Nanobody variants against a Mucilaginibacter DUF4476 protein

The target is a DUF4476 domain-containing protein from Mucilaginibacter, possibly a single domain of it. The site is mostly helical, with a few loop residues, and mixes charged and polar side chains with aliphatic ones.

Target sequence: MKLLIPILLLCATMAQANPPSVKPTAPAISYDKINHPEKAMTGEQAKAILKEMQQQRTDEEKIAVIKAKVNDKDLGITINQLVTFMNQFLTDDSKLAAAKYAFPYVTNYKSFLDLANLFSREEYKDALEDFYKKNK

Starting nanobody: QLQLVESGGGLVQPGGSLRLSCEASGFPVSDYNMYWYRQAPGKQRELVAFIDTDGDGYYADSVKGRFTISRDNAKNTVYLQMNSLRPEDTAIYYCVTFPEAGDRIHGYWGKGTPVTVSS

Here is the predicted structure of the unmutated complex.
Amino acid sequence: MKLLIPILLLCATMAQANPPSVKPTAPAISYDKINHPEKAMTGEQAKAILKEMQQQRTDEEKIAVIKAKVNDKDLGITINQLVTFMNQFLTDDSKLAAAKYAFPYVTNYKSFLDLANLFSREEYKDALEDFYKKNK
Amino acid sequence: QLQLVESGGGLVQPGGSLRLSCEASGFPVSDYNMYWYRQAPGKQRELVAFIDTDGDGYYADSVKGRFTISRDNAKNTVYLQMNSLRPEDTAIYYCVTFPEAGDRIHGYWGKGTPVTVSS
């Protein structure tokens, strides 16, 4: 039987007789539809994230800022906010990783493939398209 | 019709300065984040700077302290003042915006203006 609970693992573990299992990651993403947020954070909130990312030395540390601050399915980001974050990365690998991470938190996710404009090489555009087809 | 036209590129010696201009038509430049990207031959496209709708400028580490982004709303134009130019700043420079519209964001790119920094 397919699991239809929209937020899988956090809520399900709280219903158990045992203590809830805090299992961060695994995904409602294998569920047949991601519930994208309807509301994006404010310009001030996004600017604060951007300034924090600029304090980091590595792309890995910058991705960690995104993960720490962009993780709420009720208060997400727009594609244009995501563009400002992606522009902080040195490599296209990191830009792609950040885009993939952020996808479930993007309000206007139907514009996701417009992020291809940030990449010059076809392999990254193809990877973005493959990810979108699998996860939309 | 959204249109972005860059100008001000050219050949300059190391240590020199250039000011790039991006004149926009069809929308006020204050309505969207406005970006300068650059791409050298064989390199990945990279952000140089952007100016947000509040007028705050943001810079790549490689250009901080040397480049300044600004805008003149009366002329509907965004500028990139480039000082202390280095050979590694040689690239085609693009003015770009990503307007939000319905279900789509289109990247609107200028044609680019070439900058060469060489002795």

The structures and outcomes here are all computed, and none of these binders has been made or assayed. Numbering runs sequentially along each chain rather than by an antibody scheme. Every replacement is made in the best nanobody so far, called the parent.

The first trial is F98Y in CDR3, where the phenylalanine lies against target V83, N117 and L118 and its backbone hydrogen-bonds to N80. The variant comes out far behind in the prediction. It cannot be placed reliably on the target, so no contacts explain the cost of the added hydroxyl.

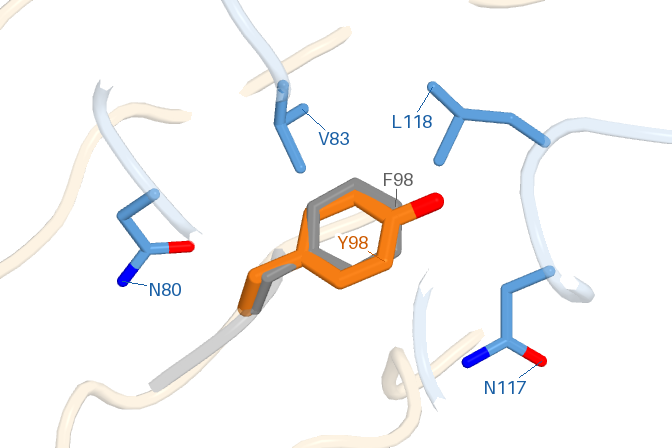
F98Y overlaid on the parent's pose, with the old side chain gray, the new one orange, and target N80, V83, N117 and L118 blue. These views use one predicted model apiece and draw its polar contacts as dashes; the text follows the consensus of the predictions, so the two can differ.

Next, Y35T in CDR1 is paired with F50Y in CDR2. The original rings touch target V83 and T84, respectively. By the score the pair is far inferior, and no dependable complex emerges. Either losing one ring or making the other more polar could be responsible.

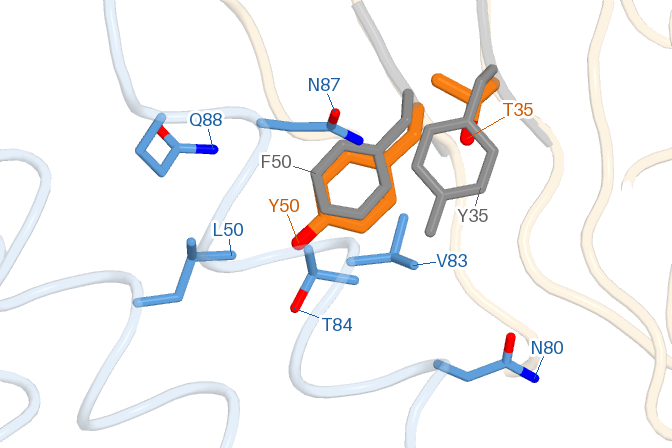
Y35T and F50Y with target V83, T84 and N87.

D52E lengthens a CDR2 aspartate that forms a salt bridge with target K47. The prediction puts it far behind, without a convincing pose. Since the charge is unchanged, the reach of the carboxylate probably matters.

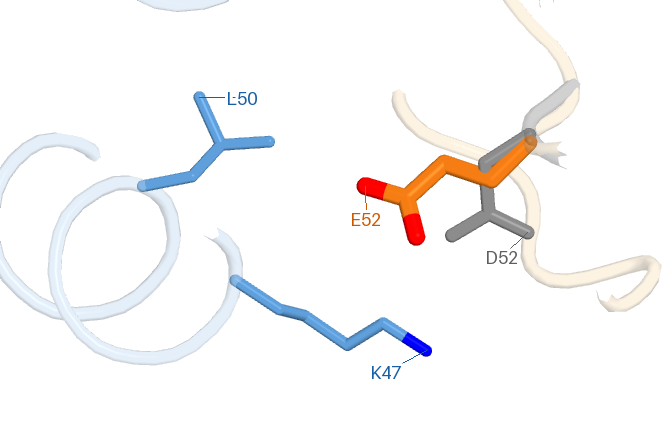
D52E overlaid on the parent's pose near target K47 and L50.

G107T gives a side chain to a CDR3 glycine that only grazes target N117. This variant comes out ahead in the prediction and becomes the parent. The threonine rests against N117 and hydrogen-bonds to it, a likely source of the gain. Binder F98 gives up its own contact with N117, while binder R45 gains a hydrogen bond to the backbone of target F119.

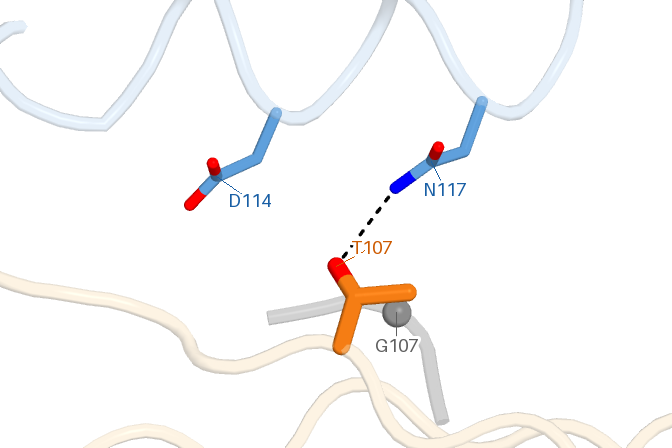
G107T beside target D114 and N117.

D52N and D56R together replace aspartates that both pair with target K47. The result is far inferior by the score, with its placement uncertain. Neutralizing one acid and reversing the other's charge plausibly spoils the acidic surroundings of the lysine.

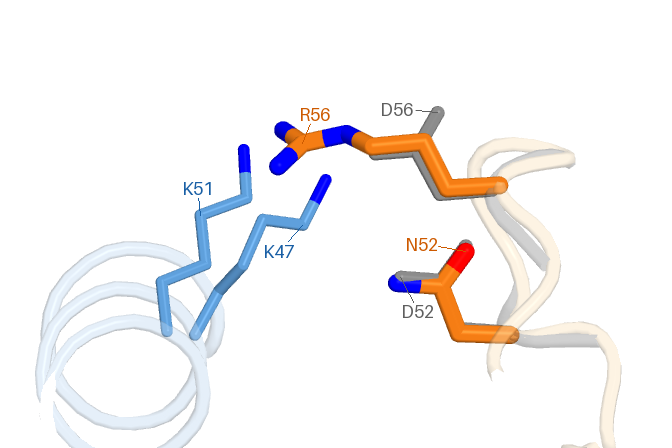
D52N and D56R overlaid on the parent's pose near target K47 and K51.

Another trial combines F50Q with D52K. In the parent, the phenylalanine touches target L50 and T84, and the aspartate bridges to K47. The combination falls far behind in the prediction and yields no trustworthy pose. Repulsion between lysines and lost aromatic packing are both reasonable suspects.

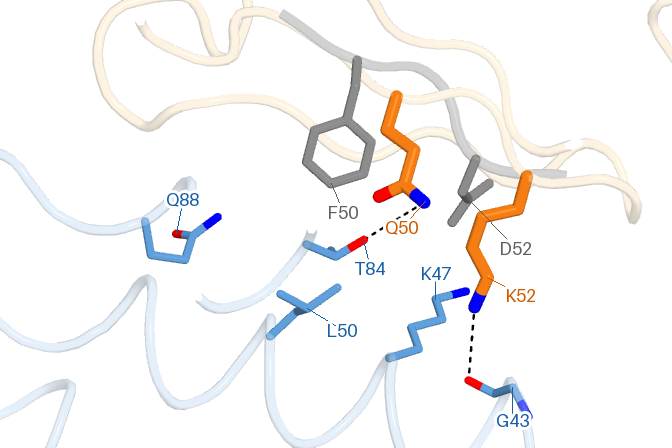
F50Q and D52K with target K47, L50 and T84.

F50V alone trades that ring, with its contacts to target L50 and T84, for a small branched side chain. It is inferior by the score. Valine makes no lasting contact and is presumably too short. New contacts from binder Y58 to target Q54 and binder I105 to target N80 apparently do not compensate.

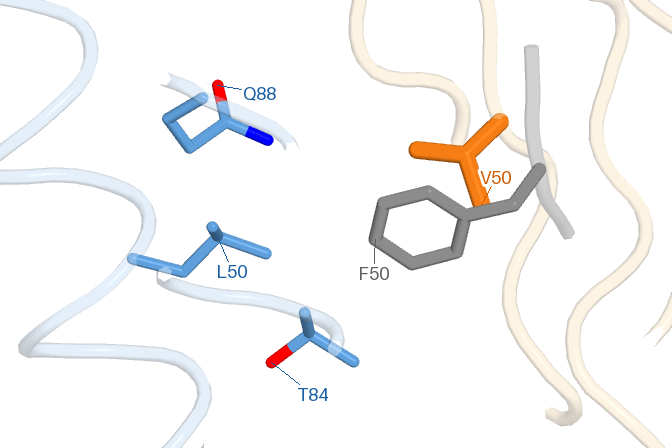
F50V with target L50, T84 and Q88.

G55D is then tried together with F98Y. Binder G55, in CDR2, has no consistent partner, while F98 sits against target V83 and L118 with a backbone hydrogen bond to N80. The pair is superior by the score, and both replacements are carried forward. D55 also lacks a steady contact, and Y98 keeps the packing but loses the hydrogen bond. Binder Y58 gains contact with target Q54, and binder E100 and I105 with target N80. These changes do not clearly explain the contrast with the first trial. Tyrosine's effect may depend on D55, T107 or both.

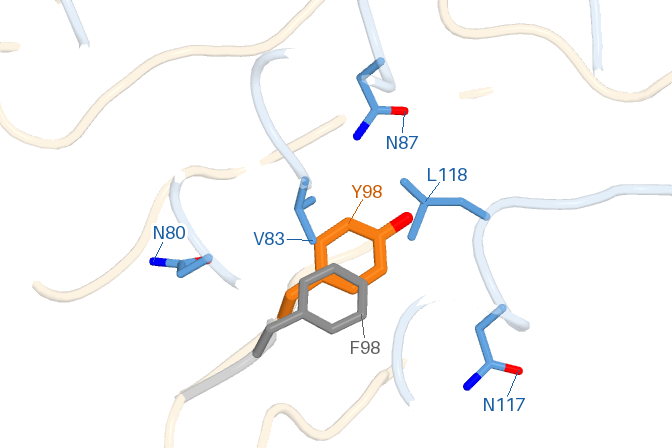
F98Y with target N80, V83 and L118.

I105L moves the branch point of a CDR3 residue that touches target I79 and N80 and hydrogen-bonds through its backbone to D114. The prediction places it far ahead, making it the new parent. Leucine keeps that bond and lies against I79 and D114. Nearby, binder Y98 regains its backbone bond to target N80, and binder E100 reaches target I79 and hydrogen-bonds to N108. Hydrogen bonds from binder R45 to target F119 and binder D103 to target S111 are lost. Leucine's shape may let the whole loop settle more favorably.

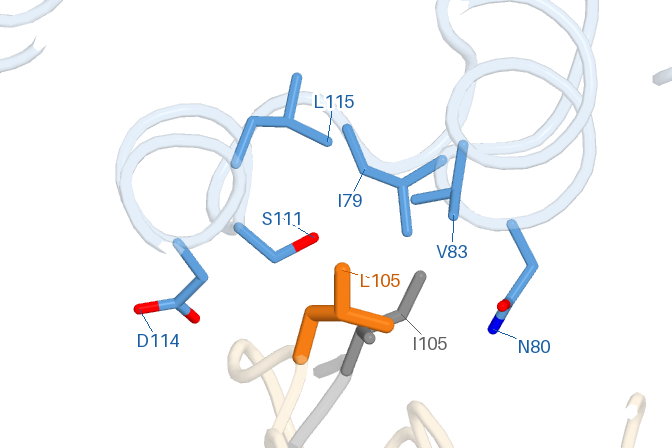
I105L among target I79, N80, S111 and D114.

Y98L removes the ring that covers target V83 and L118, at a residue whose backbone bonds to N80. This replacement is far inferior by the score. Of those partners leucine retains only V83, and contacts from binder Y35 to target N87 and binder E100 to target I79 disappear. Spanning this patch seems to take an aromatic ring.

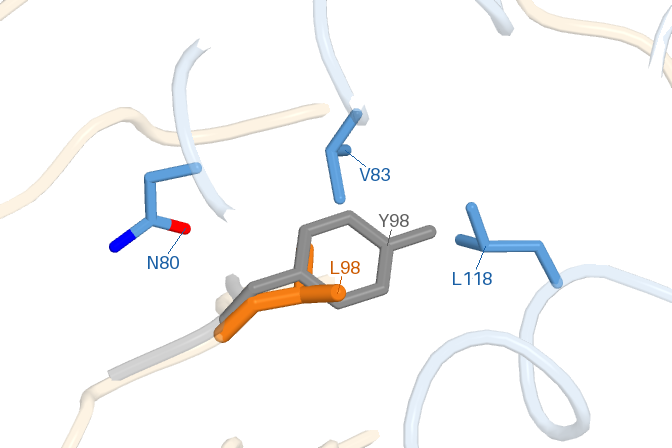
Y98L with target N80, V83 and L118.

Y58Q and R104K change CDR2 and CDR3 at once. The tyrosine lies along target L50, K51 and Q54, and the arginine rests on target D114 in a salt bridge. Together they come out far behind in the prediction. Glutamine keeps L50 and hydrogen-bonds to Q54 but loses K51. Lysine leaves D114, making only a backbone hydrogen bond to target S111. Either the lost ring surface or the lost salt bridge could account for the drop.

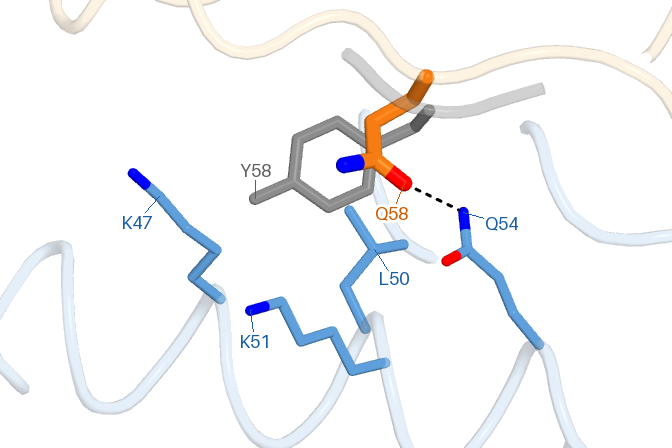
Y58Q with target L50, K51 and Q54.

D54R reverses the charge of a CDR2 aspartate that nestles against target K47 and forms a salt bridge with it. By the score it is far inferior, and no reliable pose is found. An arginine here probably repels the lysine that the aspartate attracted.

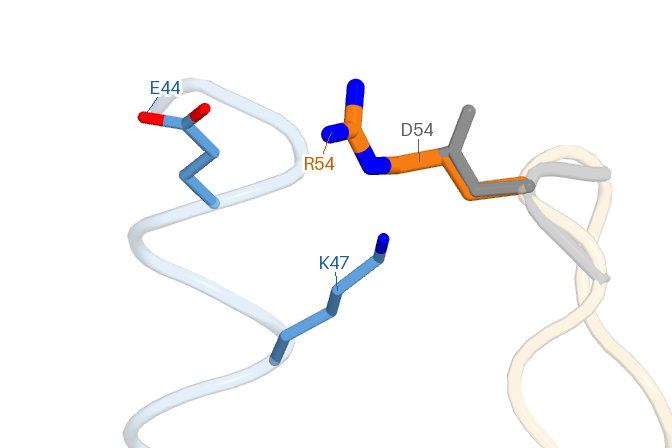
D54R overlaid on the parent's pose near target E44 and K47.

Y98R comes with T107Q. The tyrosine engages target N80, V83 and L118, and the threonine hydrogen-bonds to N117. The variant lands far behind in the prediction, with no well-defined complex. A charge may be unwelcome on the aliphatic patch, or glutamine may be too long for the threonine's place.

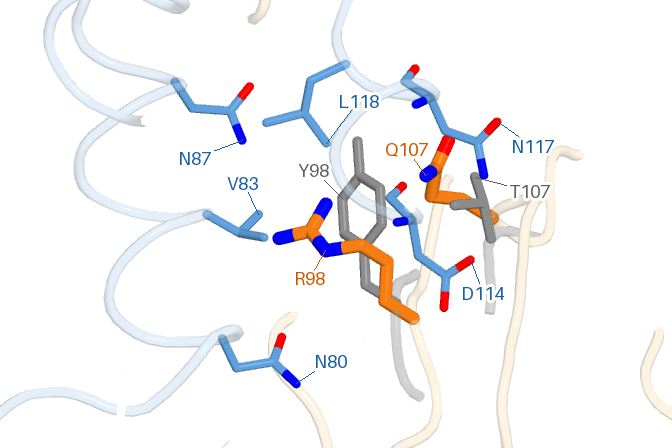
Y98R and T107Q overlaid on the parent's pose near target V83, N117 and L118.

Y35N shortens the CDR1 tyrosine, which in this parent leans on target N87. It proves far inferior by the score. Asparagine only brushes N87 and the nanobody shifts, separating binder F50, E100 and D103 from target T84, I79 and K110, respectively. The ring likely helps set the orientation of the whole binder.

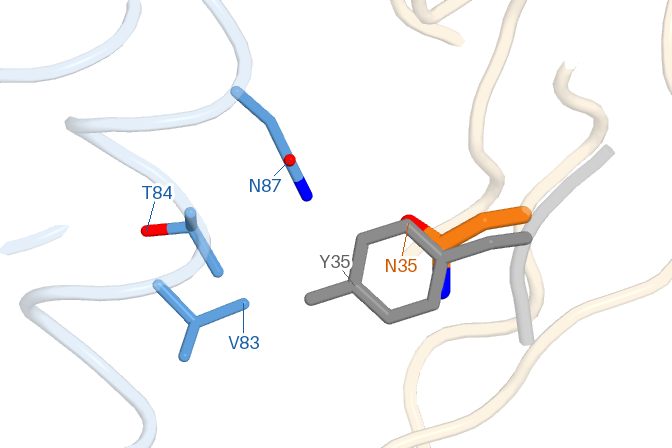
Y35N with target V83, T84 and N87.

L105R puts a long, charged side chain where leucine contacts target I79 and D114. The prediction leaves it far behind and offers no credible pose. Although D114 might attract an arginine, the space beside I79 appears to suit a compact hydrophobic group.

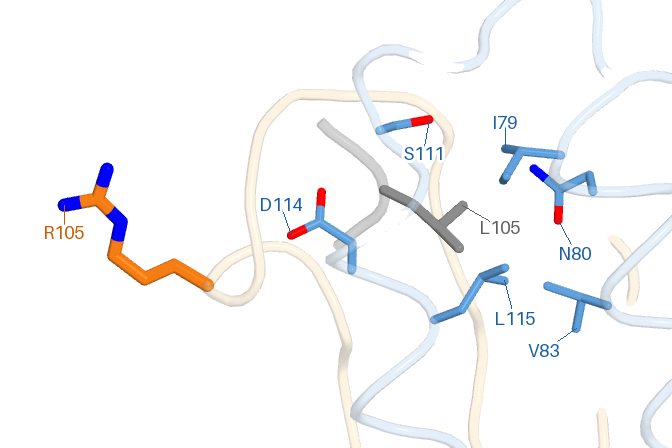
L105R overlaid on the parent's pose near target I79, S111 and D114.

The best design overall carries G55D, F98Y, I105L and G107T. It is far superior to the start by the score, and its interface is predicted with confidence.

Final sequence: QLQLVESGGGLVQPGGSLRLSCEASGFPVSDYNMYWYRQAPGKQRELVAFIDTDDDGYYADSVKGRFTISRDNAKNTVYLQMNSLRPEDTAIYYCVTYPEAGDRLHTYWGKGTPVTVSS

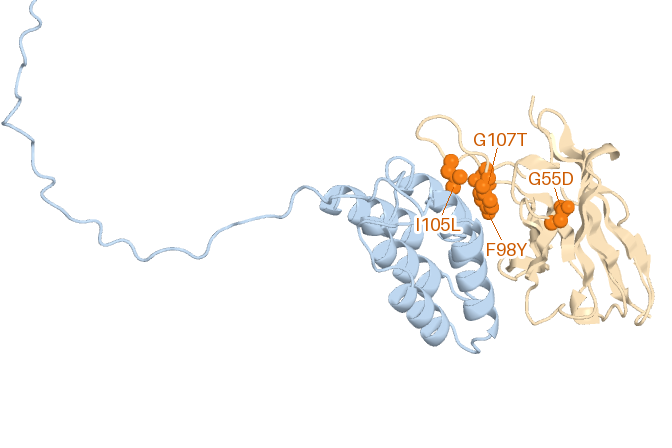
The final complex, with the target pale blue, the binder pale orange and the side chains that differ from the start as orange spheres.

Against this target, the predictions favor binder aspartates at 52, 54 and 56 around target K47. They also favor aromatic rings, with binder Y35 on target N87, F50 on T84, and Y58 along L50, K51 and Q54. In CDR3 they favor a ring at 98 across target V83 and L118, leucine at 105 against I79, and threonine at 107 bonded to N117. Binder R104 pairs with target D114, although it, like binder D56 and Y58, is never varied alone. The predictions argue against positive charge facing K47 or the aliphatic patches, a longer acid at 52, and smaller side chains in place of the rings. Tyrosine at 98 is supported only in the company of binder D55 and T107.